The target is a GFA family protein from the Sphingomonadaceae, or possibly one domain of it.

Target sequence: MGDVIRGGCRCNQLRYESTGAPILSAICHCHGCQRRTGNATGVMFLPAGETRITGDFGSYLDPETTTPIRMLFCTHCGSSVAASAGSYPDVRIVLAASLDDPARFAPRFHMWVSAKAPWVGIDDDLPQFDGHPDWEALGGPPDLGRVSPPSA

Starting binder sequence: GSALLKKFKYDGTKDPFLVEKGLMLAEELEEKGEKYAARDIVWVMKNASPDDDKETLKRKLKEALYTYNFMAQFMPGSMSLEELYALVDEVFD

Predicted starting complex, target first:
């Protein structure tokens, strides 16, 4: 069992904890992520059943995404910290910028780099994809661990 | 067809009927605006075992579409997971 992952909003009234290991972490540069969070967005996918959120939060259901994404934000300070999607009820998404310890964010790749803002530089050696991750370049699909496909 | 589909070269080791169905699925996905899903389908077909039967291949294709849809959840204008699964069934059944 790894250490507990913790984070929260700018005013610290909206908090989360997770005892589960990250399922996947990545950085998305798409325009939607830029608009929702104000920048290229580090996303960390956590098991929902091992992740607890406390405090008062509002939500915004983004109807324009593939699966409508519900962004969670602090009602006091406005910070977006997490998200969920109805198609993936076993997954909680946290925004890497809301982590107490940013070193807990270990992204595997950058996606939608074709939409990257001109002021953003990428200075790591991670794979970069113009759109969705290319499995040929990764040597196979990303491992989603506990997330199982529905029965055929 | 698409340039992506033209890069899949049938090598004769797999059931040609199943290869045809997989390429039809990728083509339909591209026509519906799902070029990245189509690319993932081609990857599955390229890497499938010659011994995969229809039900095994459908399961692998649905797993791939699940992974695609998971990665696409922040993106606009895409097919739902249910629609993707239904398309697999429709093409193969």
């Amino acid at each position: 069992m790894g250490d507990v992952i913790r984070g929260g909003c700018r005013c610290n009234q909206l908090r989360y904890e997770s005892t589960g290991a990250p399922i996947l972490s990545a950085i998305c540069h798409c325009h939607g992520c830029q608009r929702r969070t104000g920048n290229a967005t580090g996303v960390m996918f956590l098991p929902a059943g091992e992740t607890r959120i406390t405090g008062d939060f509002g939500s915004y259901l983004d109807p324009e995404t593939t699966t409508p994404i519900r962004m969670l934000f602090c009602t006091h300070c406005g910070s977006s910290v997490a998200a969920s999607a109805g198609s993936y009820p076993d997954v909680r998404i946290v925004l890497a910028a809301s982590l107490d310890d940013p070193a807990r964010f270990a992204p595997r790749f950058h996606m939608w780099v074709s939409a990257k803002a001109p002021w953003v530089g990428i200075d790591d050696d991670l794979p970069q994809f113009d759109g969705h991750p290319d499995w040929e370049a990764l040597g196979g699909p990303p491992d989603l661990g506990r997330v199982s496909p529905p029965s055929a | 067809g698409s340039a992506l589909l033209k890069k899949f070269k049938y090598d004769g080791t797999k059931d040609p009927f199943l290869v045809e169905k997989g390429l039809m699925l990728a083509e339909e996905l591209e026509e519906k605006g799902e070029k990245y899903a189509a690319r993932d389908i081609v990857w599955v077909m390229k890497n499938a075992s010659p011994d995969d039967d229809k039900e095994t291949l459908k399961r692998k294709l649905k797993e791939a579409l699940y992974t695609y849809n998971f990665m696409a959840q922040f993106m606009p204008g895409s097919m739902s997971l249910e629609e993707l699964y239904a398309l697999v069934d429709e093409v193969f059944d």

The site combines strand residues such as the target's Phe45, Val91 and Ile93 with surrounding loops and a stretch rich in prolines, running from His132 past Trp135 to the end of the chain. The binder meets it mainly with helices 3 and 4 and the loop after helix 4. All structures and outcomes here are computed, and no experiment supports them. Each variant is compared with the baseline, the best design up to that point.

Does changing the binder's phenylalanine 74 to histidine damage the interface? Yes, predicted binding suffers. From the loop after helix 4, Phe74 reaches the target's Cys33, Arg36, Val43, Phe45, Ile69 and Ile93, and its backbone hydrogen-bonds to Arg36. Histidine trades all this for contact with Cys28 and Cys30. A smaller, polar ring probably suits this largely nonpolar pocket poorly, and Phe74 stays.

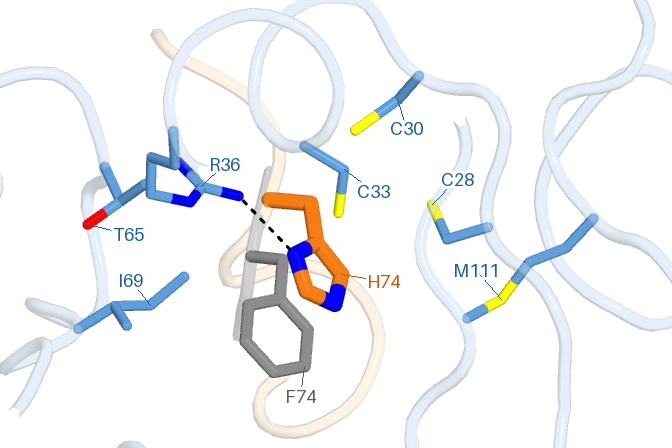
Phenylalanine 74 to histidine, with the old side chain gray, the new one orange, and target residues including Cys28, Cys30, Cys33 and Ile69 blue. Throughout, dashed lines are the polar contacts of just the one model drawn; the description keeps to bonds found in a majority of the models.

How do alanine 64 to methionine and serine 78 to valine together affect recognition of the target? Predicted recognition improves. On helix 4, Ala64 touches only the target's Trp135, while the longer methionine also reaches Pro141. In the loop, Ser78 rests against the target's Thr66, and valine makes a backbone hydrogen bond to it. Extra nonpolar coverage plausibly helps, though neither change is tested alone. Both enter the baseline.

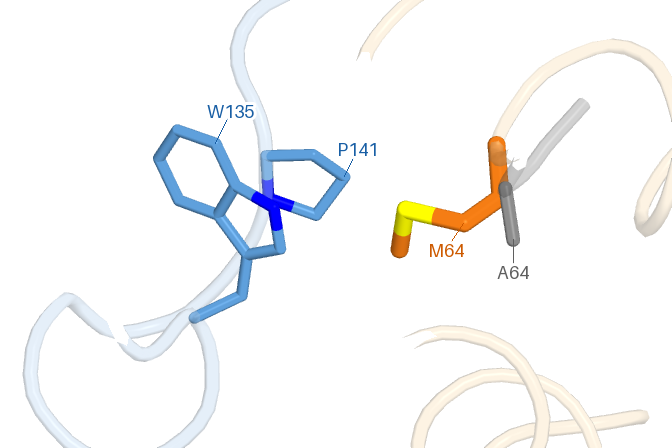
Alanine 64 to methionine, beside the target's Trp135 and Pro141.

Would methionine 75 to glutamine be a gain or a loss for binding? Neither, by the prediction. Glutamine touches the target's Cys30 and Trp112 just as methionine does, so this loop position seems to accept a polar side chain of similar length. The baseline keeps Met75.

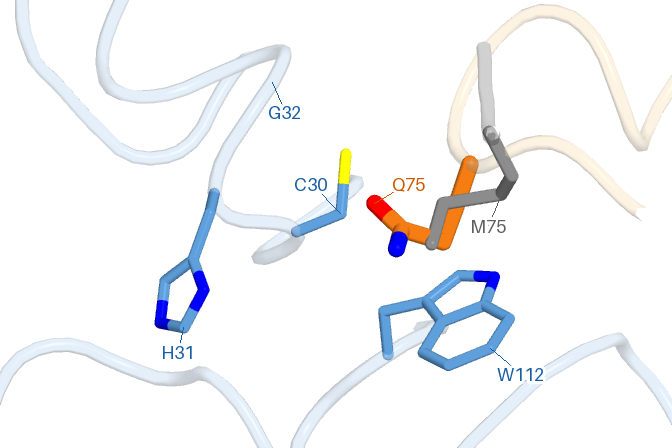
Methionine 75 to glutamine, near the target's Cys30 and Trp112.

Does methionine 71 to serine harm the interface? Yes, predicted binding falls sharply. Met71 extends from helix 4 among the target's Leu24, Phe45, Phe109, Met111 and Pro133. With serine, the binder can no longer be placed reliably, so there are no new contacts to read. A short polar side chain presumably leaves this hydrophobic hollow empty, and methionine remains.

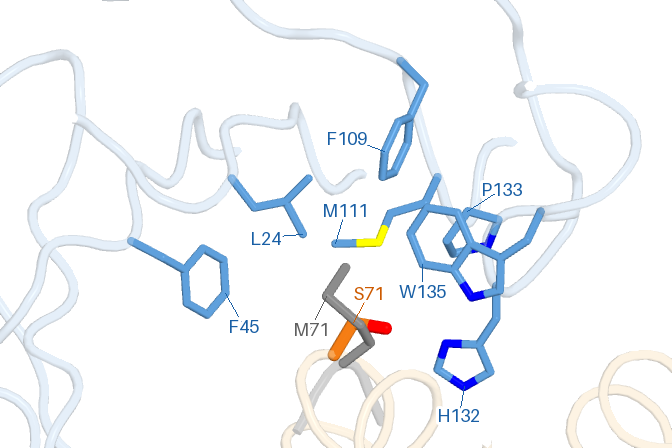
Methionine 71 to serine, among the target's Leu24, Phe45, Phe109, Met111 and Pro133.

What do phenylalanine 70 to tyrosine and methionine 79 to isoleucine do to recognition? It is predicted to suffer. On helix 4, Phe70 lies against the target's Phe45, Tyr88, Val91, Ile93 and Leu144. Tyrosine keeps these and adds Ala85, but loses the backbone hydrogen bond to Tyr88. Met79 only grazes the target's Thr66, and isoleucine makes no lasting contact. A hydroxyl in nonpolar surroundings may be the cost, but the two changes cannot be separated. Neither is kept.

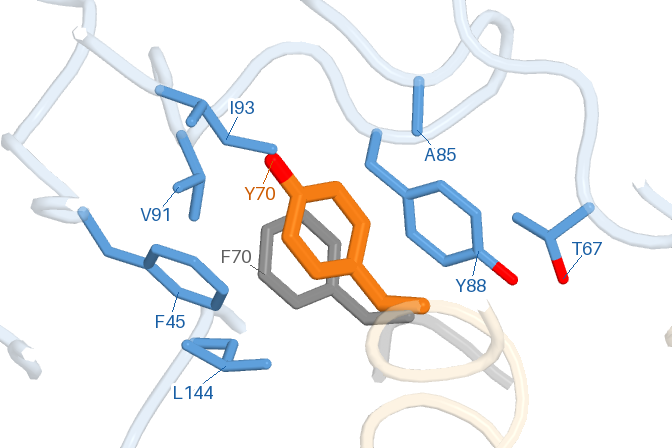
Phenylalanine 70 to tyrosine, with the target's Phe45, Ala85, Tyr88 and Val91.

Is tryptophan 43 to tyrosine a gain or a loss? Modelled binding stays about level. From helix 3, tyrosine still covers the target's Trp135, Glu136 and Pro141, giving up only Gly140, while the binder's Tyr66 picks up contacts with Val147 and Ser148. The smaller ring appears sufficient, but the baseline is unchanged.

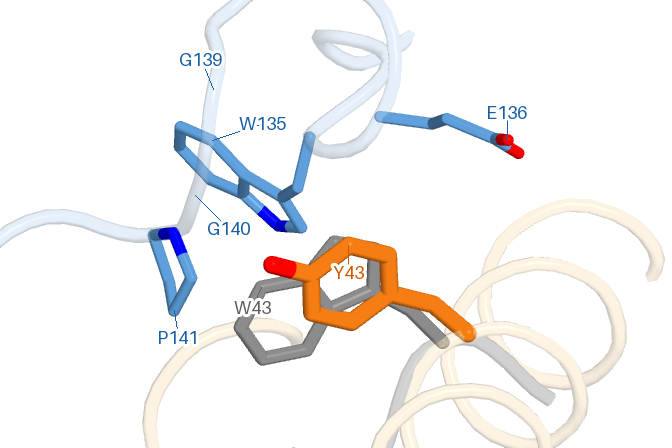
Tryptophan 43 to tyrosine, beside the target's Trp135, Glu136, Gly140 and Pro141.

Would arginine 39 to histidine damage the interface? Yes, the predicted loss is large. Arg39, on helix 3, hydrogen-bonds to the backbone of the target's His132 and Pro133 and leans on Asp134. Histidine holds no steady contact, probably because it lacks arginine's reach and its array of hydrogen bond donors. Arg39 is retained.

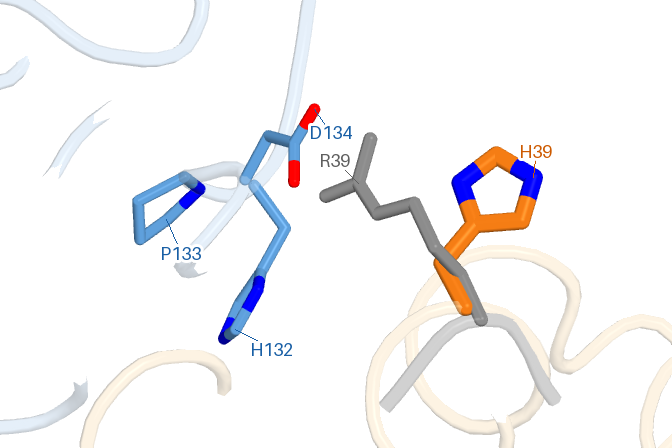
Arginine 39 to histidine, facing the target's His132, Pro133 and Asp134.

How does recognition respond when tryptophan 43 to tyrosine is paired with threonine 67 to valine? It improves in the model. Tyr43 again covers the target's Trp135, Glu136 and Pro141. On helix 4, Thr67 touches the target's Pro142 and Leu144, and valine adds Trp135 and Pro141. Since Tyr43 alone made little difference, valine is the likely source of the gain: it swaps a hydroxyl for a methyl group in a nonpolar niche while keeping the same shape. Both changes are carried forward.

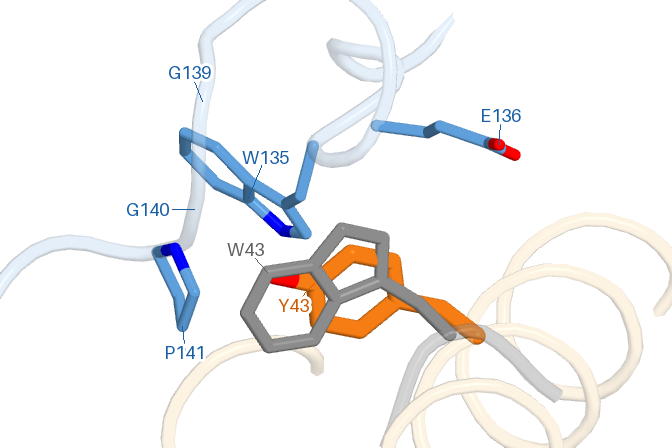
Tryptophan 43 to tyrosine, with the target's Trp135, Glu136 and Pro141.

Would asparagine 69 to methionine with tyrosine 85 to alanine be a gain or a loss? The prediction says neither. Asn69, on helix 4, hydrogen-bonds to the target's Thr67 and Tyr88, whereas methionine simply touches the target's Thr66. On helix 5, alanine gives up Tyr85's contact with the target's Pro149. The contacts do not explain why these losses cost so little. The baseline stands.

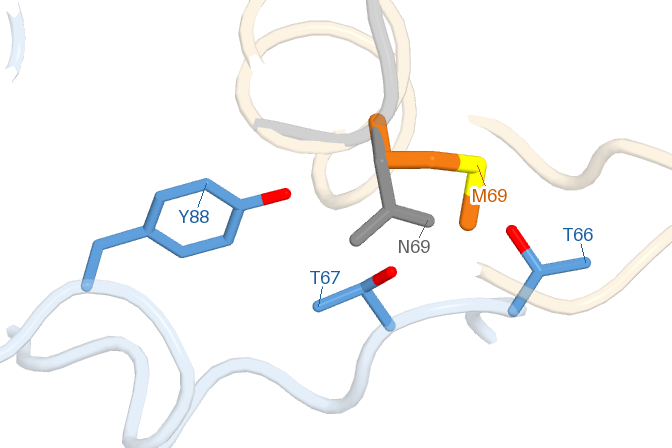
Asparagine 69 to methionine, near the target's Thr66, Thr67 and Tyr88.

Do tyrosine 43 to asparagine and methionine 71 to tyrosine hurt the interface? Yes, binding is expected to suffer greatly. Asn43 gains a hydrogen bond to the target's Asp134 but leaves Trp135 and Pro141. Tyr71 keeps the target's Phe45 and exchanges Met111 and Pro133 for Leu24 and Trp135. The salt bridge from the binder's Lys46 to the target's Glu136 also disappears. Losing the ring at 43, forcing a rigid one into 71, or both could be responsible. Both changes are dropped.

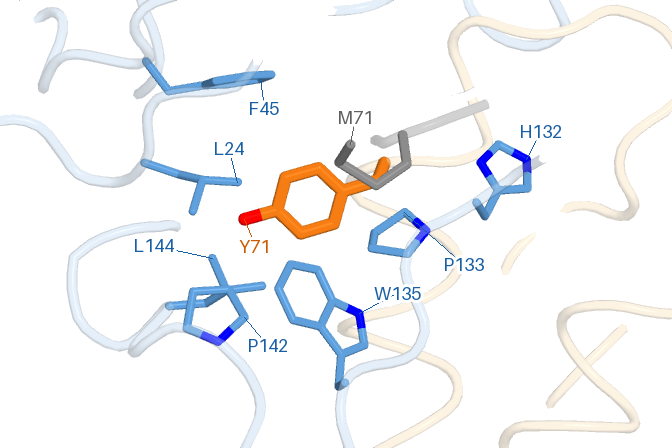
Methionine 71 to tyrosine, among the target's Leu24, Phe45, Pro133 and Trp135.

What is the effect of asparagine 69 to histidine on recognition? Predicted recognition gets better. Histidine keeps the hydrogen bond and contact with the target's Tyr88, loses the bond to its Thr67, and gains contact with its Thr66. The binder's Tyr66 also forms a hydrogen bond to the backbone of the target's Val147. A ring that offers both surface and hydrogen bonding may suit this partly polar spot. His69 joins the baseline.

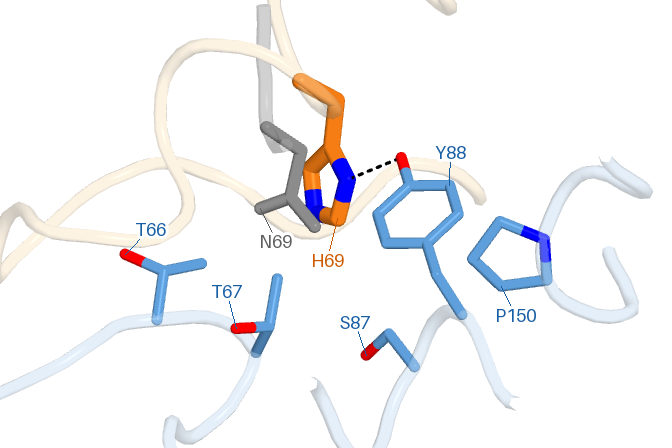
Asparagine 69 to histidine, beside the target's Thr66, Thr67 and Tyr88.

Does binding gain or lose from phenylalanine 74 to tyrosine with leucine 81 to isoleucine? It loses, as modelled. Tyr74 keeps the target's Ile69 and Ile93 but loses Cys33 and Phe45. On helix 5, isoleucine touches the target's Pro150 just as leucine does. Position 74 is not isolated here, but the result agrees with the histidine variant in suggesting that this pocket dislikes polar rings. Neither change is adopted.

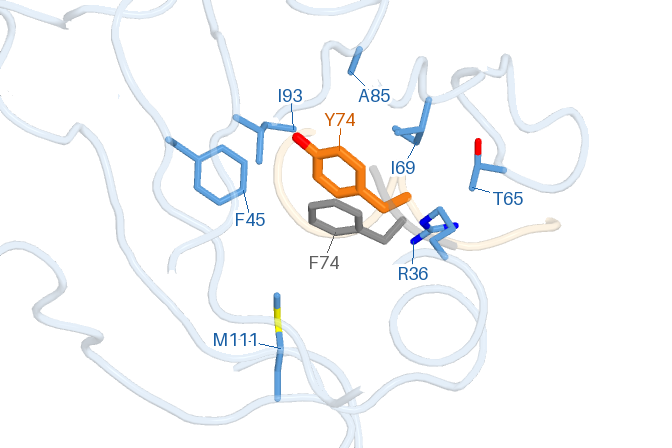
Phenylalanine 74 to tyrosine, with the target's Phe45, Ile69 and Ile93.

Is the interface damaged by arginine 39 to lysine and methionine 64 to phenylalanine? Yes, predicted binding drops steeply. Lysine forms a salt bridge with the target's Asp134 but loses arginine's hydrogen bonds to the backbone of His132 and Pro133. Phe64 touches the target's Trp135 and Pro141, as methionine does. Its bulk may contribute, but the earlier histidine at 39 also points to those hydrogen bonds, which charge alone seems unable to replace. The baseline keeps Arg39 and Met64.

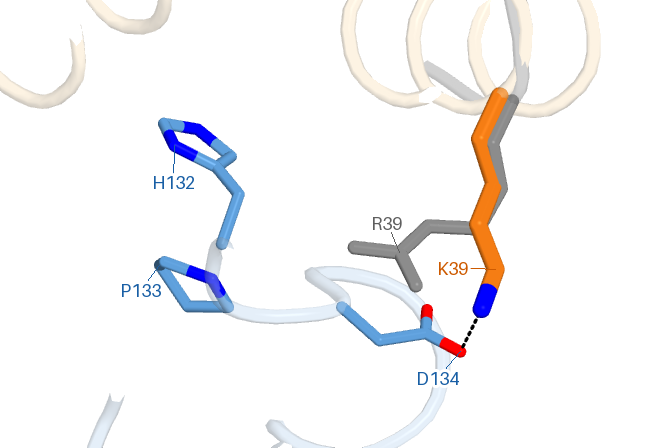
Arginine 39 to lysine, facing the target's His132, Pro133 and Asp134.

How do valine 67 to leucine and tyrosine 85 to methionine bear on recognition? Computed recognition declines. Leu67 stays against the target's Trp135 and Pro142 but trades Pro141 for Leu144, and the neighbouring binder residue Tyr66 loses Leu144 and its bond to Val147. Met85 gives up tyrosine's contact with the target's Ala152. Leucine may crowd a space that fits valine, though either change could be the cause. Both are set aside.

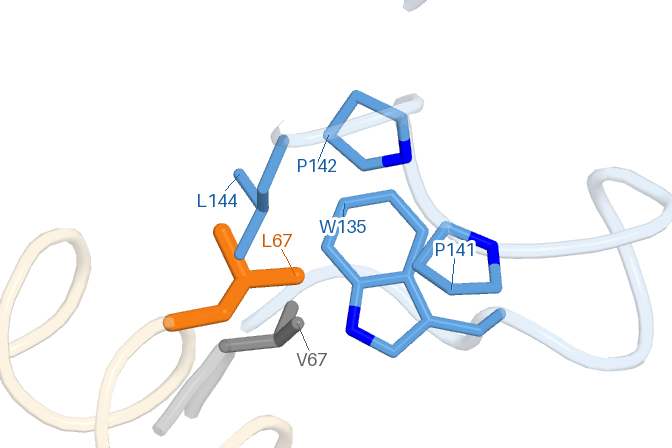
Valine 67 to leucine, among the target's Trp135, Pro141, Pro142 and Leu144.

Would phenylalanine 70 to leucine be a gain or a loss? A predicted loss. Leucine keeps the target's Phe45, Tyr88 and Val91, along with the backbone hydrogen bond to Tyr88, but no longer reaches Leu144 or Val147. Being hydrophobic is apparently not enough without the size to span this pocket. Phe70 stays.

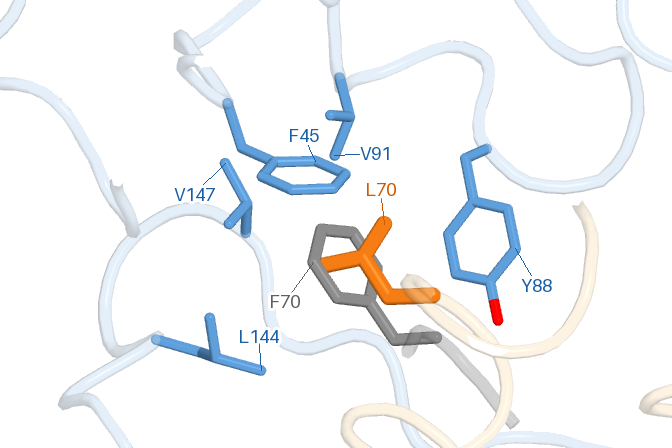
Phenylalanine 70 to leucine, with the target's Phe45, Tyr88, Val91, Leu144 and Val147.

Does methionine 75 to serine weaken the interface? Yes, binding likely suffers. Serine preserves the backbone hydrogen bonds to the target's Thr66 and still touches Trp112, but loses Cys30. Glutamine kept that contact and was tolerated, so length seems to matter more here than polarity. Met75 remains.

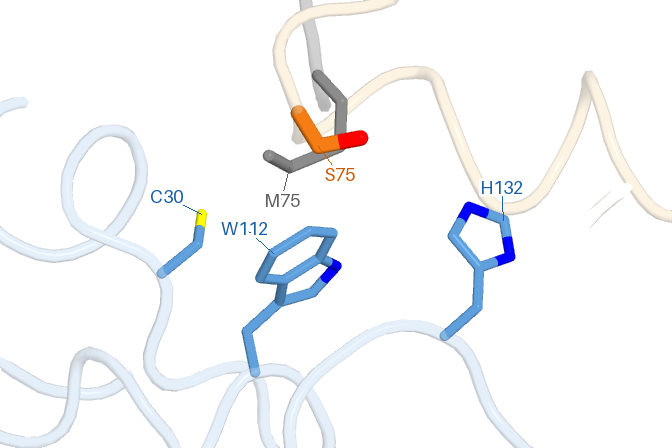
Methionine 75 to serine, near the target's Cys30 and Trp112.

What happens to recognition with glutamine 73 to aspartate and leucine 81 to valine? It is predicted to become much worse. At the end of helix 4, Gln73 rests against the target's Thr67 and Tyr88. Aspartate leaves Tyr88, touches the target's Thr65, Thr66, Thr67 and Ile69, and hydrogen-bonds to the latter two threonines. Val81 only brushes the target's Pro150, which leucine contacts more fully. The new bonds may not repay the cost of burying a charge, but the contacts do not settle the cause. Neither change is kept.

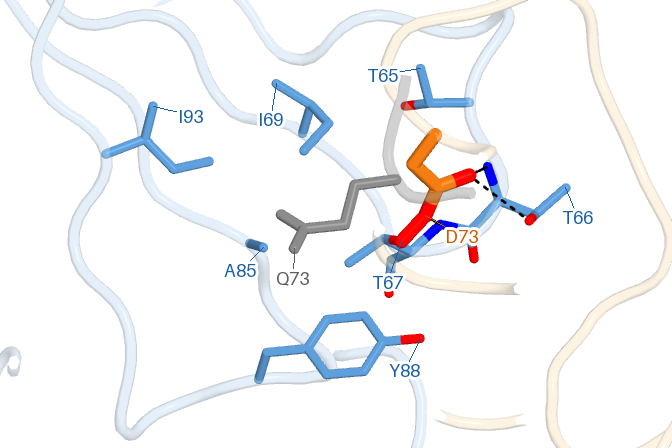
Glutamine 73 to aspartate, beside the target's Thr65, Thr66, Thr67, Ile69 and Tyr88.

Are phenylalanine 70 to tryptophan and proline 76 to asparagine a gain or a loss together? Neither, in the model. Trp70 keeps the target's Phe45, Tyr88, Val91 and Leu144 and adds Ile23, while losing Val147 and the backbone bond to Tyr88. In the loop, both Pro76 and Asn76 make only glancing contact near the target's Glu64. The pocket at 70 seems to have room for a larger ring, but the baseline does not change.

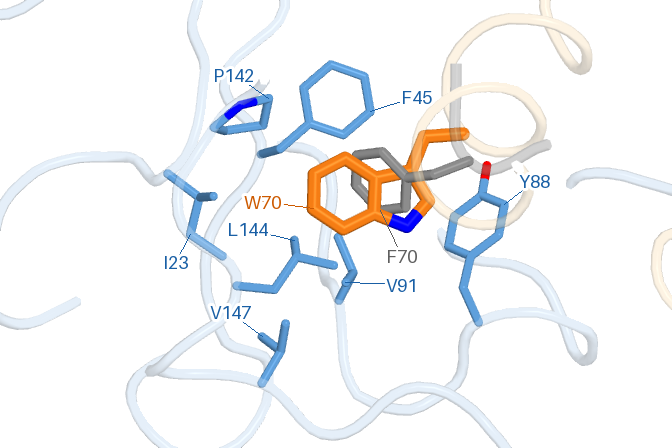
Phenylalanine 70 to tryptophan, with the target's Ile23, Phe45, Tyr88, Val91 and Leu144.

The best design overall therefore carries tryptophan 43 to tyrosine, alanine 64 to methionine, threonine 67 to valine, asparagine 69 to histidine and serine 78 to valine. Its interface is modelled with confidence, and its predicted binding is far better than that of the starting design.

Final binder sequence: GSALLKKFKYDGTKDPFLVEKGLMLAEELEEKGEKYAARDIVYVMKNASPDDDKETLKRKLKEMLYVYHFMAQFMPGVMSLEELYALVDEVFD

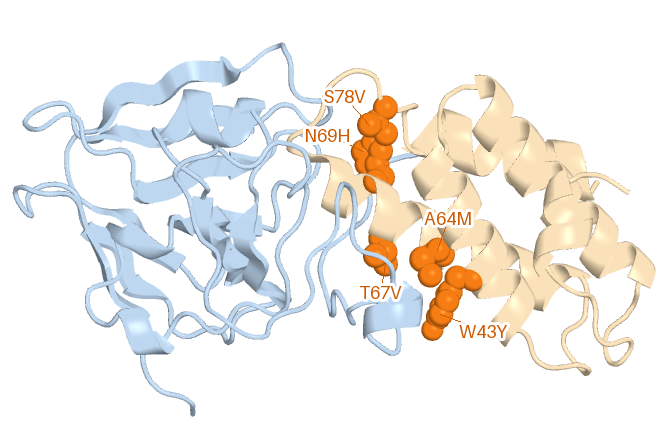
The whole final complex, with the target pale blue, the binder pale orange, and the side chains that differ from the start as orange spheres.

For this target, the predictions favor a nonpolar core on the binder's helix 4 and the loop after it: a large aromatic at 70, a flexible methionine at 71 and phenylalanine at 74, gathered around the target's Phe45. They favor arginine at 39 to bond with the backbone of the target's His132 and Pro133. Over the target's Trp135 and Pro141, they favor an aromatic at 43, a compact valine at 67 and, less certainly, methionine at 64. Histidine suits 69, beside the target's Tyr88, and 75 needs enough length to reach the target's Cys30.

The predictions discourage shortening the side chains at 70, 71 or 75, putting a polar ring at 74, or replacing Arg39. With less certainty, because these changes came in pairs, they also discourage tyrosine at 70 or 71, asparagine at 43, leucine at 67 and aspartate at 73.